# Editing a minibinder against a DUF3783 domain-containing protein

The target is a DUF3783 domain-containing protein from Candidatus Egerieicola, or possibly one domain of it.

Target sequence: MKARIVRQKRALLWGVDPAGEPAVSTIGICDRLGIVCRLPGKEGWTERVETLLDTPDTQGCPWEQPPLLLLSGLTDAELDDLLAQLRGAKAVWPYKAVVTPYNRSWSLEKLYRELEQEHRAVTGGGNEE

Starting binder: QFDLEEVDEAEMQRLNARMVSRYIRFRELVTAGELTEEEEDEYERSMYEEFGPYYDEFKRMMNQ

In silico complex, binder last:
Amino acid sequence: MKARIVRQKRALLWGVDPAGEPAVSTIGICDRLGIVCRLPGKEGWTERVETLLDTPDTQGCPWEQPPLLLLSGLTDAELDDLLAQLRGAKAVWPYKAVVTPYNRSWSLEKLYRELEQEHRAVTGGGNEE
Amino acid sequence: QFDLEEVDEAEMQRLNARMVSRYIRFRELVTAGELTEEEEDEYERSMYEEFGPYYDEFKRMMNQ
């Protein structure tokens, strides 16, 4: 059906060195799955998620905090395939999320902070500093 | 159970990160082969119990 052809599959890789792991393995997997990768630089932190997903950028922003993998436009089956391949490649992403119509208008910072709060609540306030 | 005709957008935004985290964690466990069919059903029930009709809206968005 034509509806699937118009969907654009994208991955935003935040907080990583584009030439290191888990970025290199993740980019390779995404290429094979038809998922376009975005690696915004530090200025992307305050940009809207939807803008970052639509803006080609391979600059990257390595940082000391947990990196985030943000996924857009994948079906459940495509997401499962990606997650399985990340596991097989040992490409570790402490924070992962999917883009929704409700969070795509958030800044990357807001989305990251919400995930950070949720992760902290589940792990009982572990070693996140 | 909540009326599915309309959801409060402000509440949907507030619940979004939590539902997204639960969904991703669930898919990770599925792909690792760590869940029985009964545990998968338990996920579905728990999502409805916590999120009500917001979970229906969440599922609708993810299938588009």

Every structure and outcome here is a computed prediction, and none has been confirmed by experiment.

## V20T

What happens when threonine replaces valine in the binder's first helix?

V20T is predicted to bind worse, so the starting binder remains the parent sequence. Val20 rests against target Ala97 and Val98, whereas Thr20 keeps only Val98. Trading a methyl group for a hydroxyl probably costs nonpolar contact in this setting, although binder Ala17 gains a contact with target Trp106.

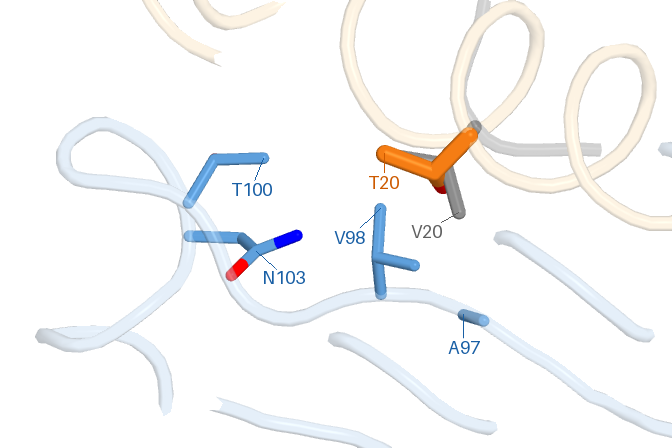
V20T is shown with the old side chain in gray, the new one in orange, and target Ala97, Val98, Thr100 and Asn103 in blue. These views use one predicted model apiece and draw its polar contacts as dashes; the discussion ignores those that don't recur across predictions.

## Q13G/V20T

How does the same threonine fare with a glycine two turns earlier?

This variant is predicted to bind better and becomes the parent sequence. Gly13 gives up most of Gln13's contact with target Tyr102, while Thr20 now hydrogen-bonds to the backbone of target Val98. Since V20T alone is unfavorable, Q13G makes the difference here, perhaps by letting the helix settle where the hydroxyl finds a partner.

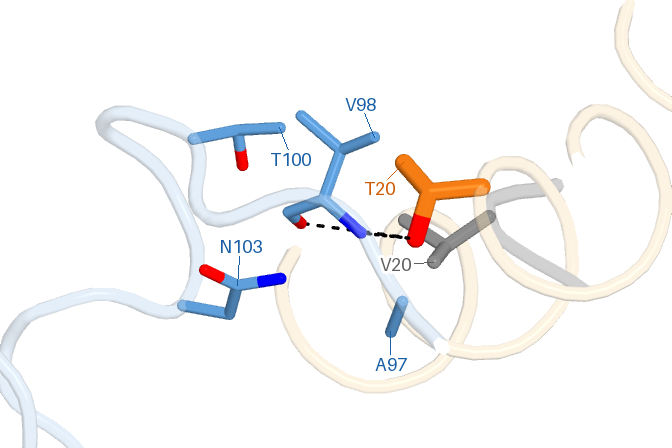
V20T is shown beside target Ala97, Val98, Thr100 and Asn103.

## F2L

What does leucine do in the loop at the binder's N terminus?

By the model, F2L is far less likely to bind, and it is dropped. Neither side chain touches the target steadily. Elsewhere, binder Phe58 loses target Val98 and Thr100, and binder Met62 loses a backbone hydrogen bond to target Asp76. The contacts do not explain how the edit causes this.

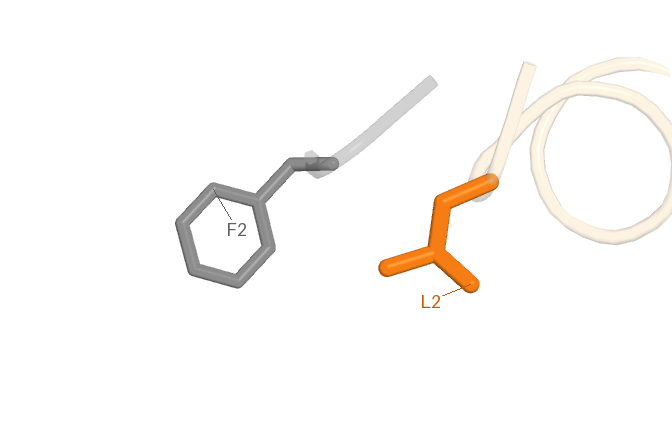
F2L is shown with the old binder laid onto the new pose and no target residue close enough to draw.

## A10Q/E28I

What if helix 1 takes a glutamine near one end and an isoleucine near the other?

The pair is far less likely to bind, by the model, and is discarded. No reliable pose emerges, so the new contacts are unknown. Isoleucine cannot keep Glu28's salt bridge to target Lys96, a plausible cost, but neither edit is tested alone.

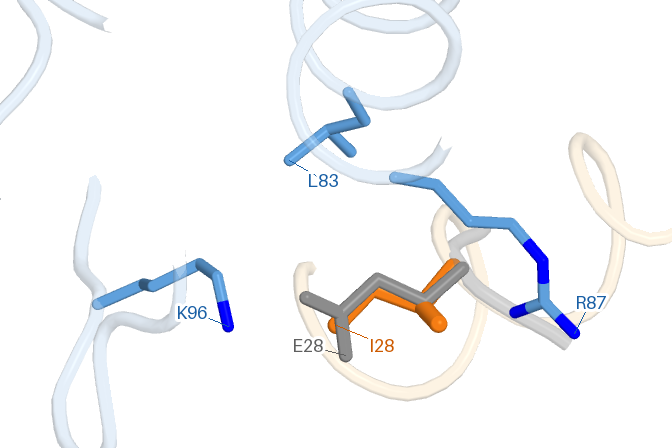
E28I is shown with target Leu83, Arg87 and Lys96.

## T31V

How does valine compare with threonine late in helix 1?

T31V is predicted to bind better and joins the parent sequence. Thr31 touches only target Asp80, while the similarly sized Val31 also reaches Leu83 and Ala84. A methyl group probably suits these nonpolar neighbors better than a hydroxyl does.

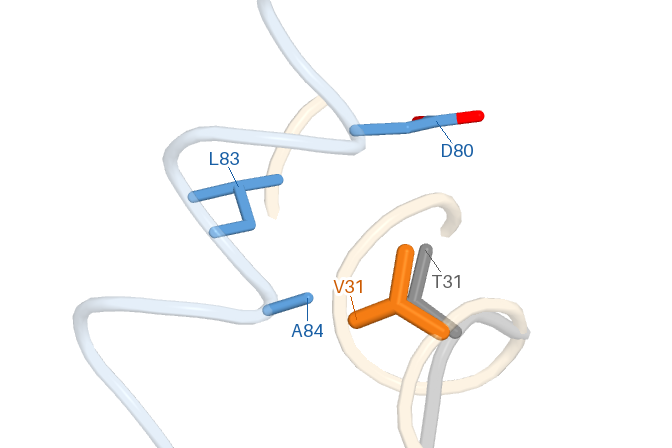
T31V is shown with target Asp80, Leu83 and Ala84.

## E9P/A10E/N16S/T36S

What comes of three edits in helix 1 and one in the following loop?

Predicted binding is better, and all four are carried forward. Ala10 only grazes target Trp106, whereas Glu10 forms a salt bridge with target Lys110. Ser16 preserves Asn16's hydrogen bond to target Thr100 and adds one to Asn103. Binder positions 9 and 36 lack steady contacts before and after. The new polar interactions may explain the gain, though this variant cannot apportion it.

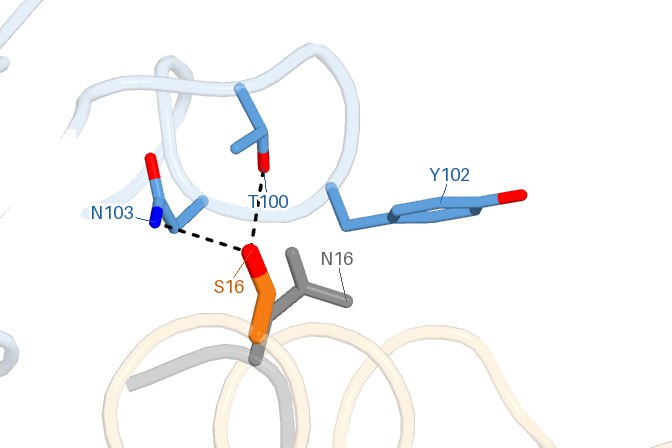
N16S is shown with target Thr100, Tyr102 and Asn103.

## V31Y

What does an aromatic ring do at binder position 31?

V31Y is predicted to bind worse, so valine stays. Tyr31 retains target Ala84 but loses Asp80 and Leu83, and binder Ser16 slips away from target Tyr102. Together with the threonine result, this suggests a site for a compact, nonpolar side chain.

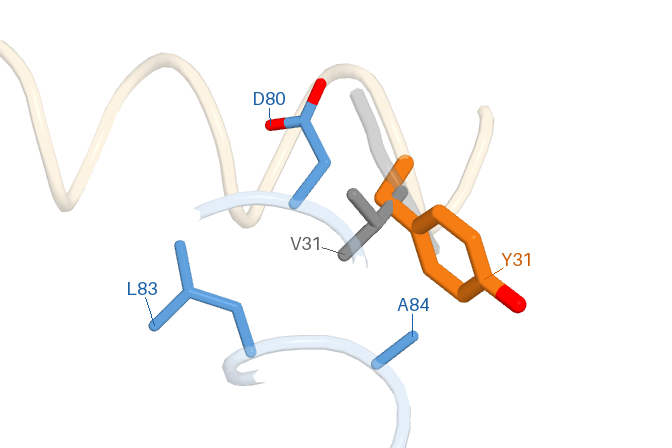
V31Y is shown with target Asp80, Leu83 and Ala84.

## E10S

What happens when binder position 10 becomes small and neutral?

The model finds E10S less likely to bind, and Glu10 is kept. Serine loses the salt bridge to target Lys110 and finds no steady replacement. Binder Ser16 also loses its hydrogen bond to target Asn103. This single edit supports the inference that the charge pair contributes.

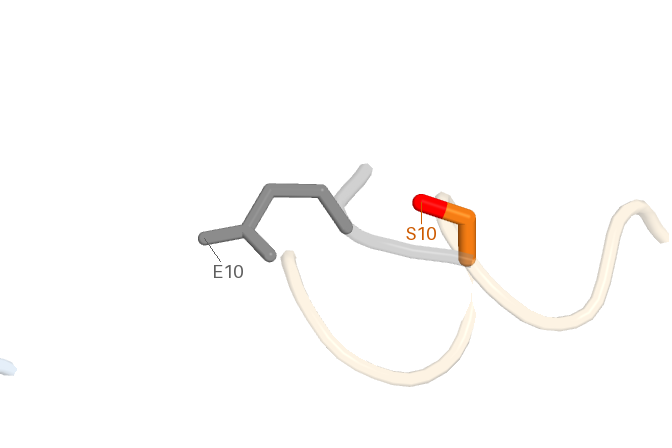
E10S is shown with the old binder laid onto the new pose and no target residue near enough to draw.

## R14H/T20I/I24T/Q64L

What if threonine and isoleucine trade places in helix 1, alongside a histidine at position 14 and a terminal leucine?

This variant is predicted to bind far worse and is set aside. Ile24 nestles among target Leu79, Leu83, Lys96, Ala97 and Val98, but Thr24 reaches only Lys96. Ile20 gains packing yet has no hydroxyl to bond with the backbone of target Val98. His14 barely maintains Arg14's contacts with target Trp106 and Glu114, and binder position 64 stays marginal. Underfilling the hydrophobic patch is one likely cost among several.

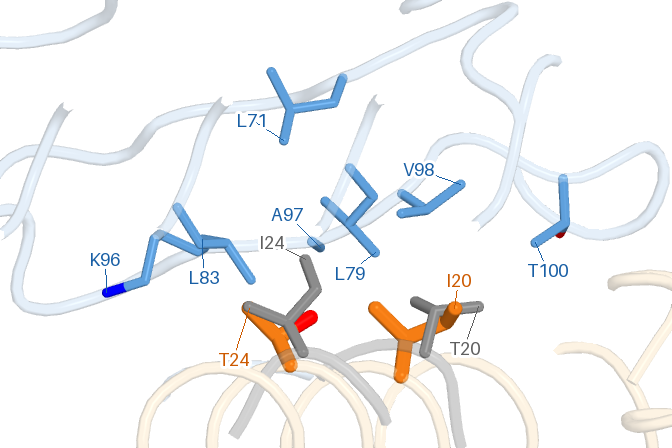
I24T and T20I are shown with target residues including Leu79, Leu83, Lys96 and Val98.

## T20S/I24M/V31I/E57S

How do three conservative edits in helix 1 combine with a serine in helix 3?

Together they are predicted to bind far worse, leaving the parent sequence unchanged. Ser20 and Ile31 keep their predecessors' contacts, and Met24 exchanges target Leu83 for Leu71. Ser57 loses both the hydrogen bond and the packing that Glu57 makes with target Tyr102. That loss, or methionine's greater flexibility, may be responsible.

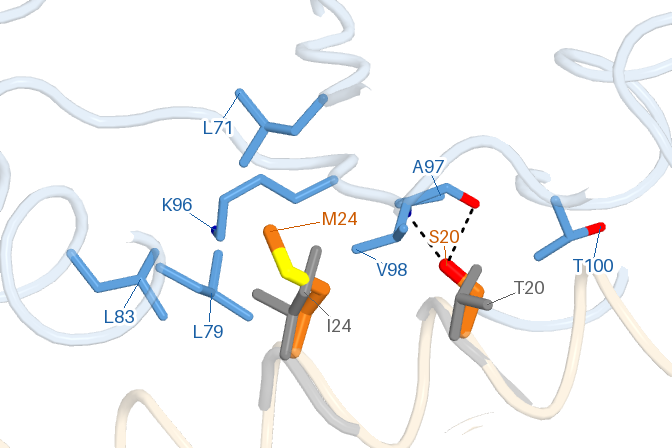
I24M and T20S are shown with target residues including Leu71, Leu79, Leu83 and Val98.

## E10A/G13E/S16N/D56E

What follows from restoring the binder's original Ala10 and Asn16 while placing glutamates at positions 13 and 56?

By the model, binding becomes far less likely, and none of these edits is kept. Ala10 forfeits the salt bridge to target Lys110. Glu13 leans on target Trp106, which glycine only brushes, and Asn16 keeps serine's hydrogen bonds but packs against target Asn103 instead of Tyr102. Position 56 remains off the interface. Added bulk may shift the helix, since binder Arg14 also loses target Trp106 and Glu114.

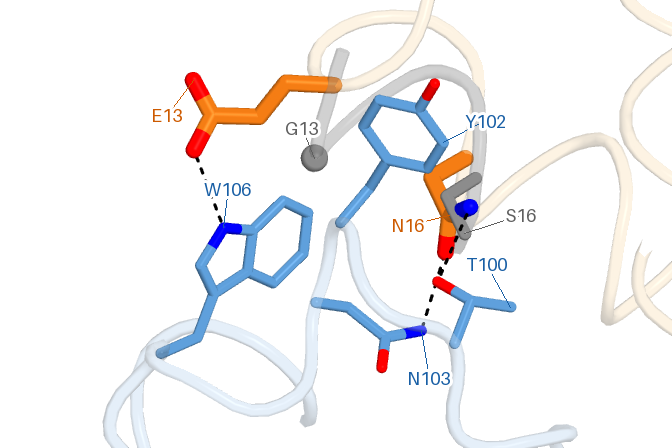
S16N and G13E are shown with target Thr100, Tyr102, Asn103 and Trp106.

## R22L/Y23L/I24L/N63D

What do three consecutive leucines in helix 1 and an aspartate in helix 3 do?

The variant is predicted to bind far worse and is dropped. Leu22 loses arginine's salt bridge to target Glu118, and Leu23 loses tyrosine's hydrogen bond to target Asp76 and contact with Leu79. Leu24 no longer reaches target Leu79 or Leu83. Asp63 gains a backbone hydrogen bond with target Arg7, apparently too little to compensate for the lost charge, hydroxyl and fit.

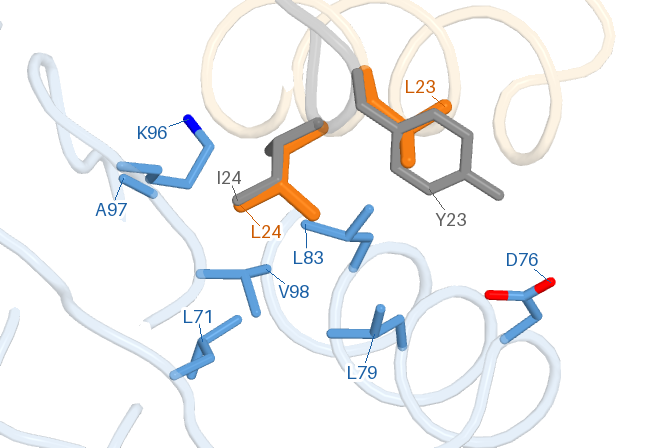
I24L and Y23L are shown with target residues including Asp76, Leu79, Leu83 and Val98.

## A32S

What does an added hydroxyl do near the end of helix 1?

A32S is predicted to bind about as well as the parent sequence, which keeps alanine. Both side chains lie against target Arg87, suggesting that either small residue fits. Binder Glu34 loses its salt bridge to that arginine without an evident net cost.

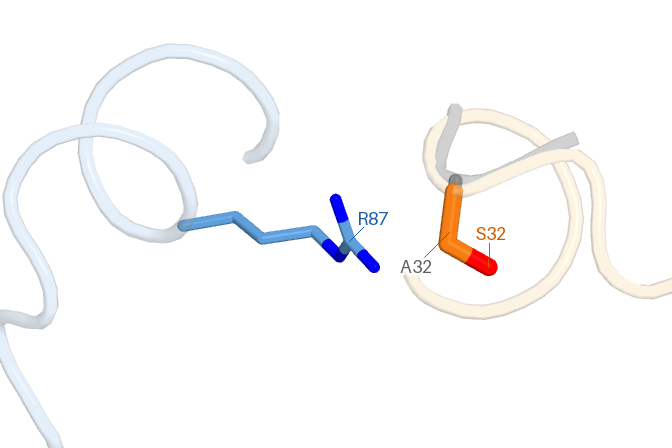
A32S is shown beside target Arg87.

## A17L/R27K

How does helix 1 respond to a larger nonpolar residue and a different basic one?

Predicted binding is worse, so neither edit is retained. Leu17 extends alanine's contact with target Glu114 to Leu111 and Leu115. Lys27 keeps arginine's salt bridge to target Asp80 and adds one to Asp76. However, binder Arg14 leaves target Trp106 and approaches the like-charged Lys110, while binder Ser16 loses its bond to target Asn103. These disturbances may outweigh the local gains.

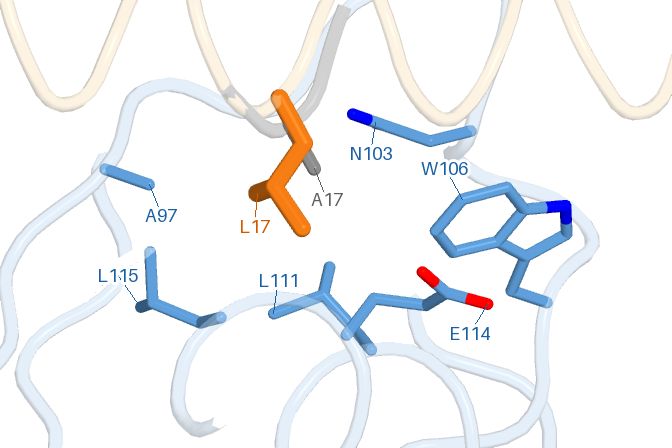
A17L is shown with target residues including Trp106, Leu111, Glu114 and Leu115.

## E34R/F58H

What results from reversing a loop charge and placing histidine in helix 3?

This pair is less likely to bind, by the model, and is not adopted. Where Glu34 forms a salt bridge with target Arg87, Arg34 brings two positive charges together. The more polar His58 loses Phe58's packing against target Val98 and Thr100. Either change could account for the decline.

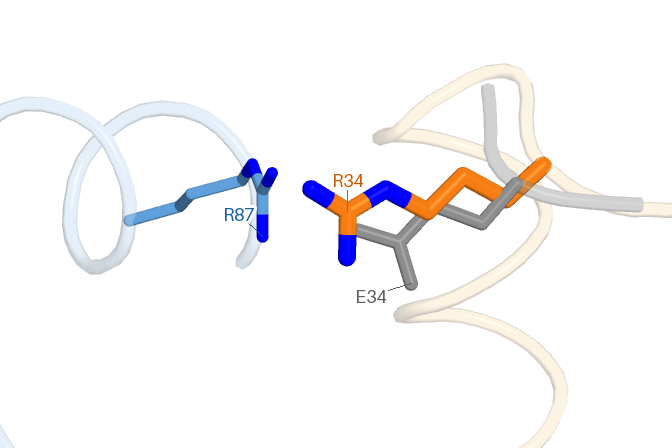
E34R is shown beside target Arg87.

## R18D/I24F/R27E/V31E

What happens with three acidic residues and a phenylalanine along helix 1?

The variant is predicted to bind far worse and is discarded. The model cannot place it confidently, so any explanation rests on the old contacts. Arg18 lies against target Glu118, and Arg27 and Val31 both meet target Asp80, so acids there would probably be repelled. Phe24 may also crowd the patch that isoleucine fills.

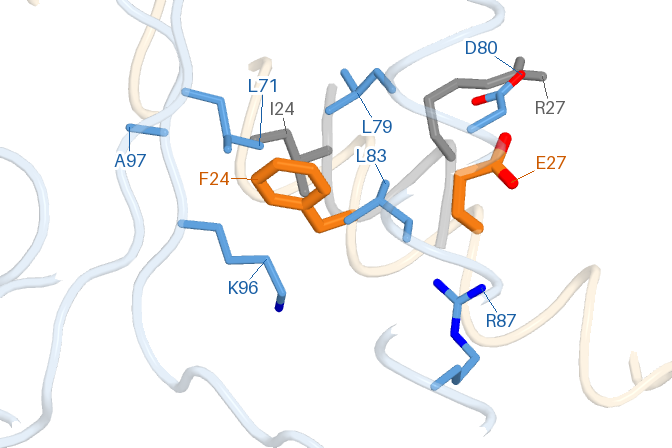
I24F and R27E are shown with target residues including Leu79, Asp80, Leu83 and Lys96.

## E9P/A10E/Q13G/N16S/V20T/T31V/T36S

The best design overall carries these edits and is predicted to bind far better than the starting binder.

Final sequence: QFDLEEVDPEEMGRLSARMTSRYIRFRELVVAGELSEEEEDEYERSMYEEFGPYYDEFKRMMNQ

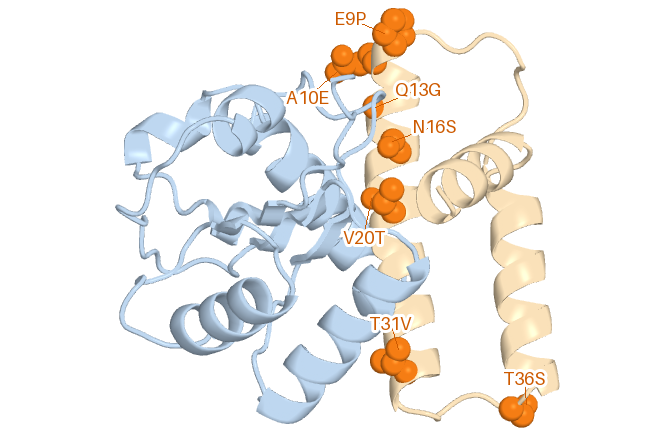
The final complex is shown with the target in pale blue, the binder in pale orange, and side chains that differ from the start as orange spheres.

## What this target wants from a binder

The predictions favor a helix with well-fitted nonpolar side chains: Ile24 against target Leu79, Leu83 and the Lys96–Val98 strand, and compact Val31 against Leu83 and Ala84. Near target Thr100–Asn103, they favor the small Gly13 and Ser16. Binder Thr20 bonds to the strand's backbone, but is favored only alongside Gly13.

Around this core, the predictions favor complementary charges, with binder Glu10, Arg22, Arg27 and Glu28 facing target Lys110, Glu118, Asp80 and Lys96, respectively. Binder Tyr23 and Glu57 supply hydrogen bonds to target Asp76 and Tyr102, and binder Phe58 covers target Val98 and Thr100. Many of these preferences are inferred from combined edits.

The predictions disfavor tyrosine at binder position 31, as well as variants that reshape position 24, remove polar partners or bring like charges together. Extra local contacts do not guarantee better predicted binding, and even a residue off the interface, such as binder Phe2, can be costly to replace.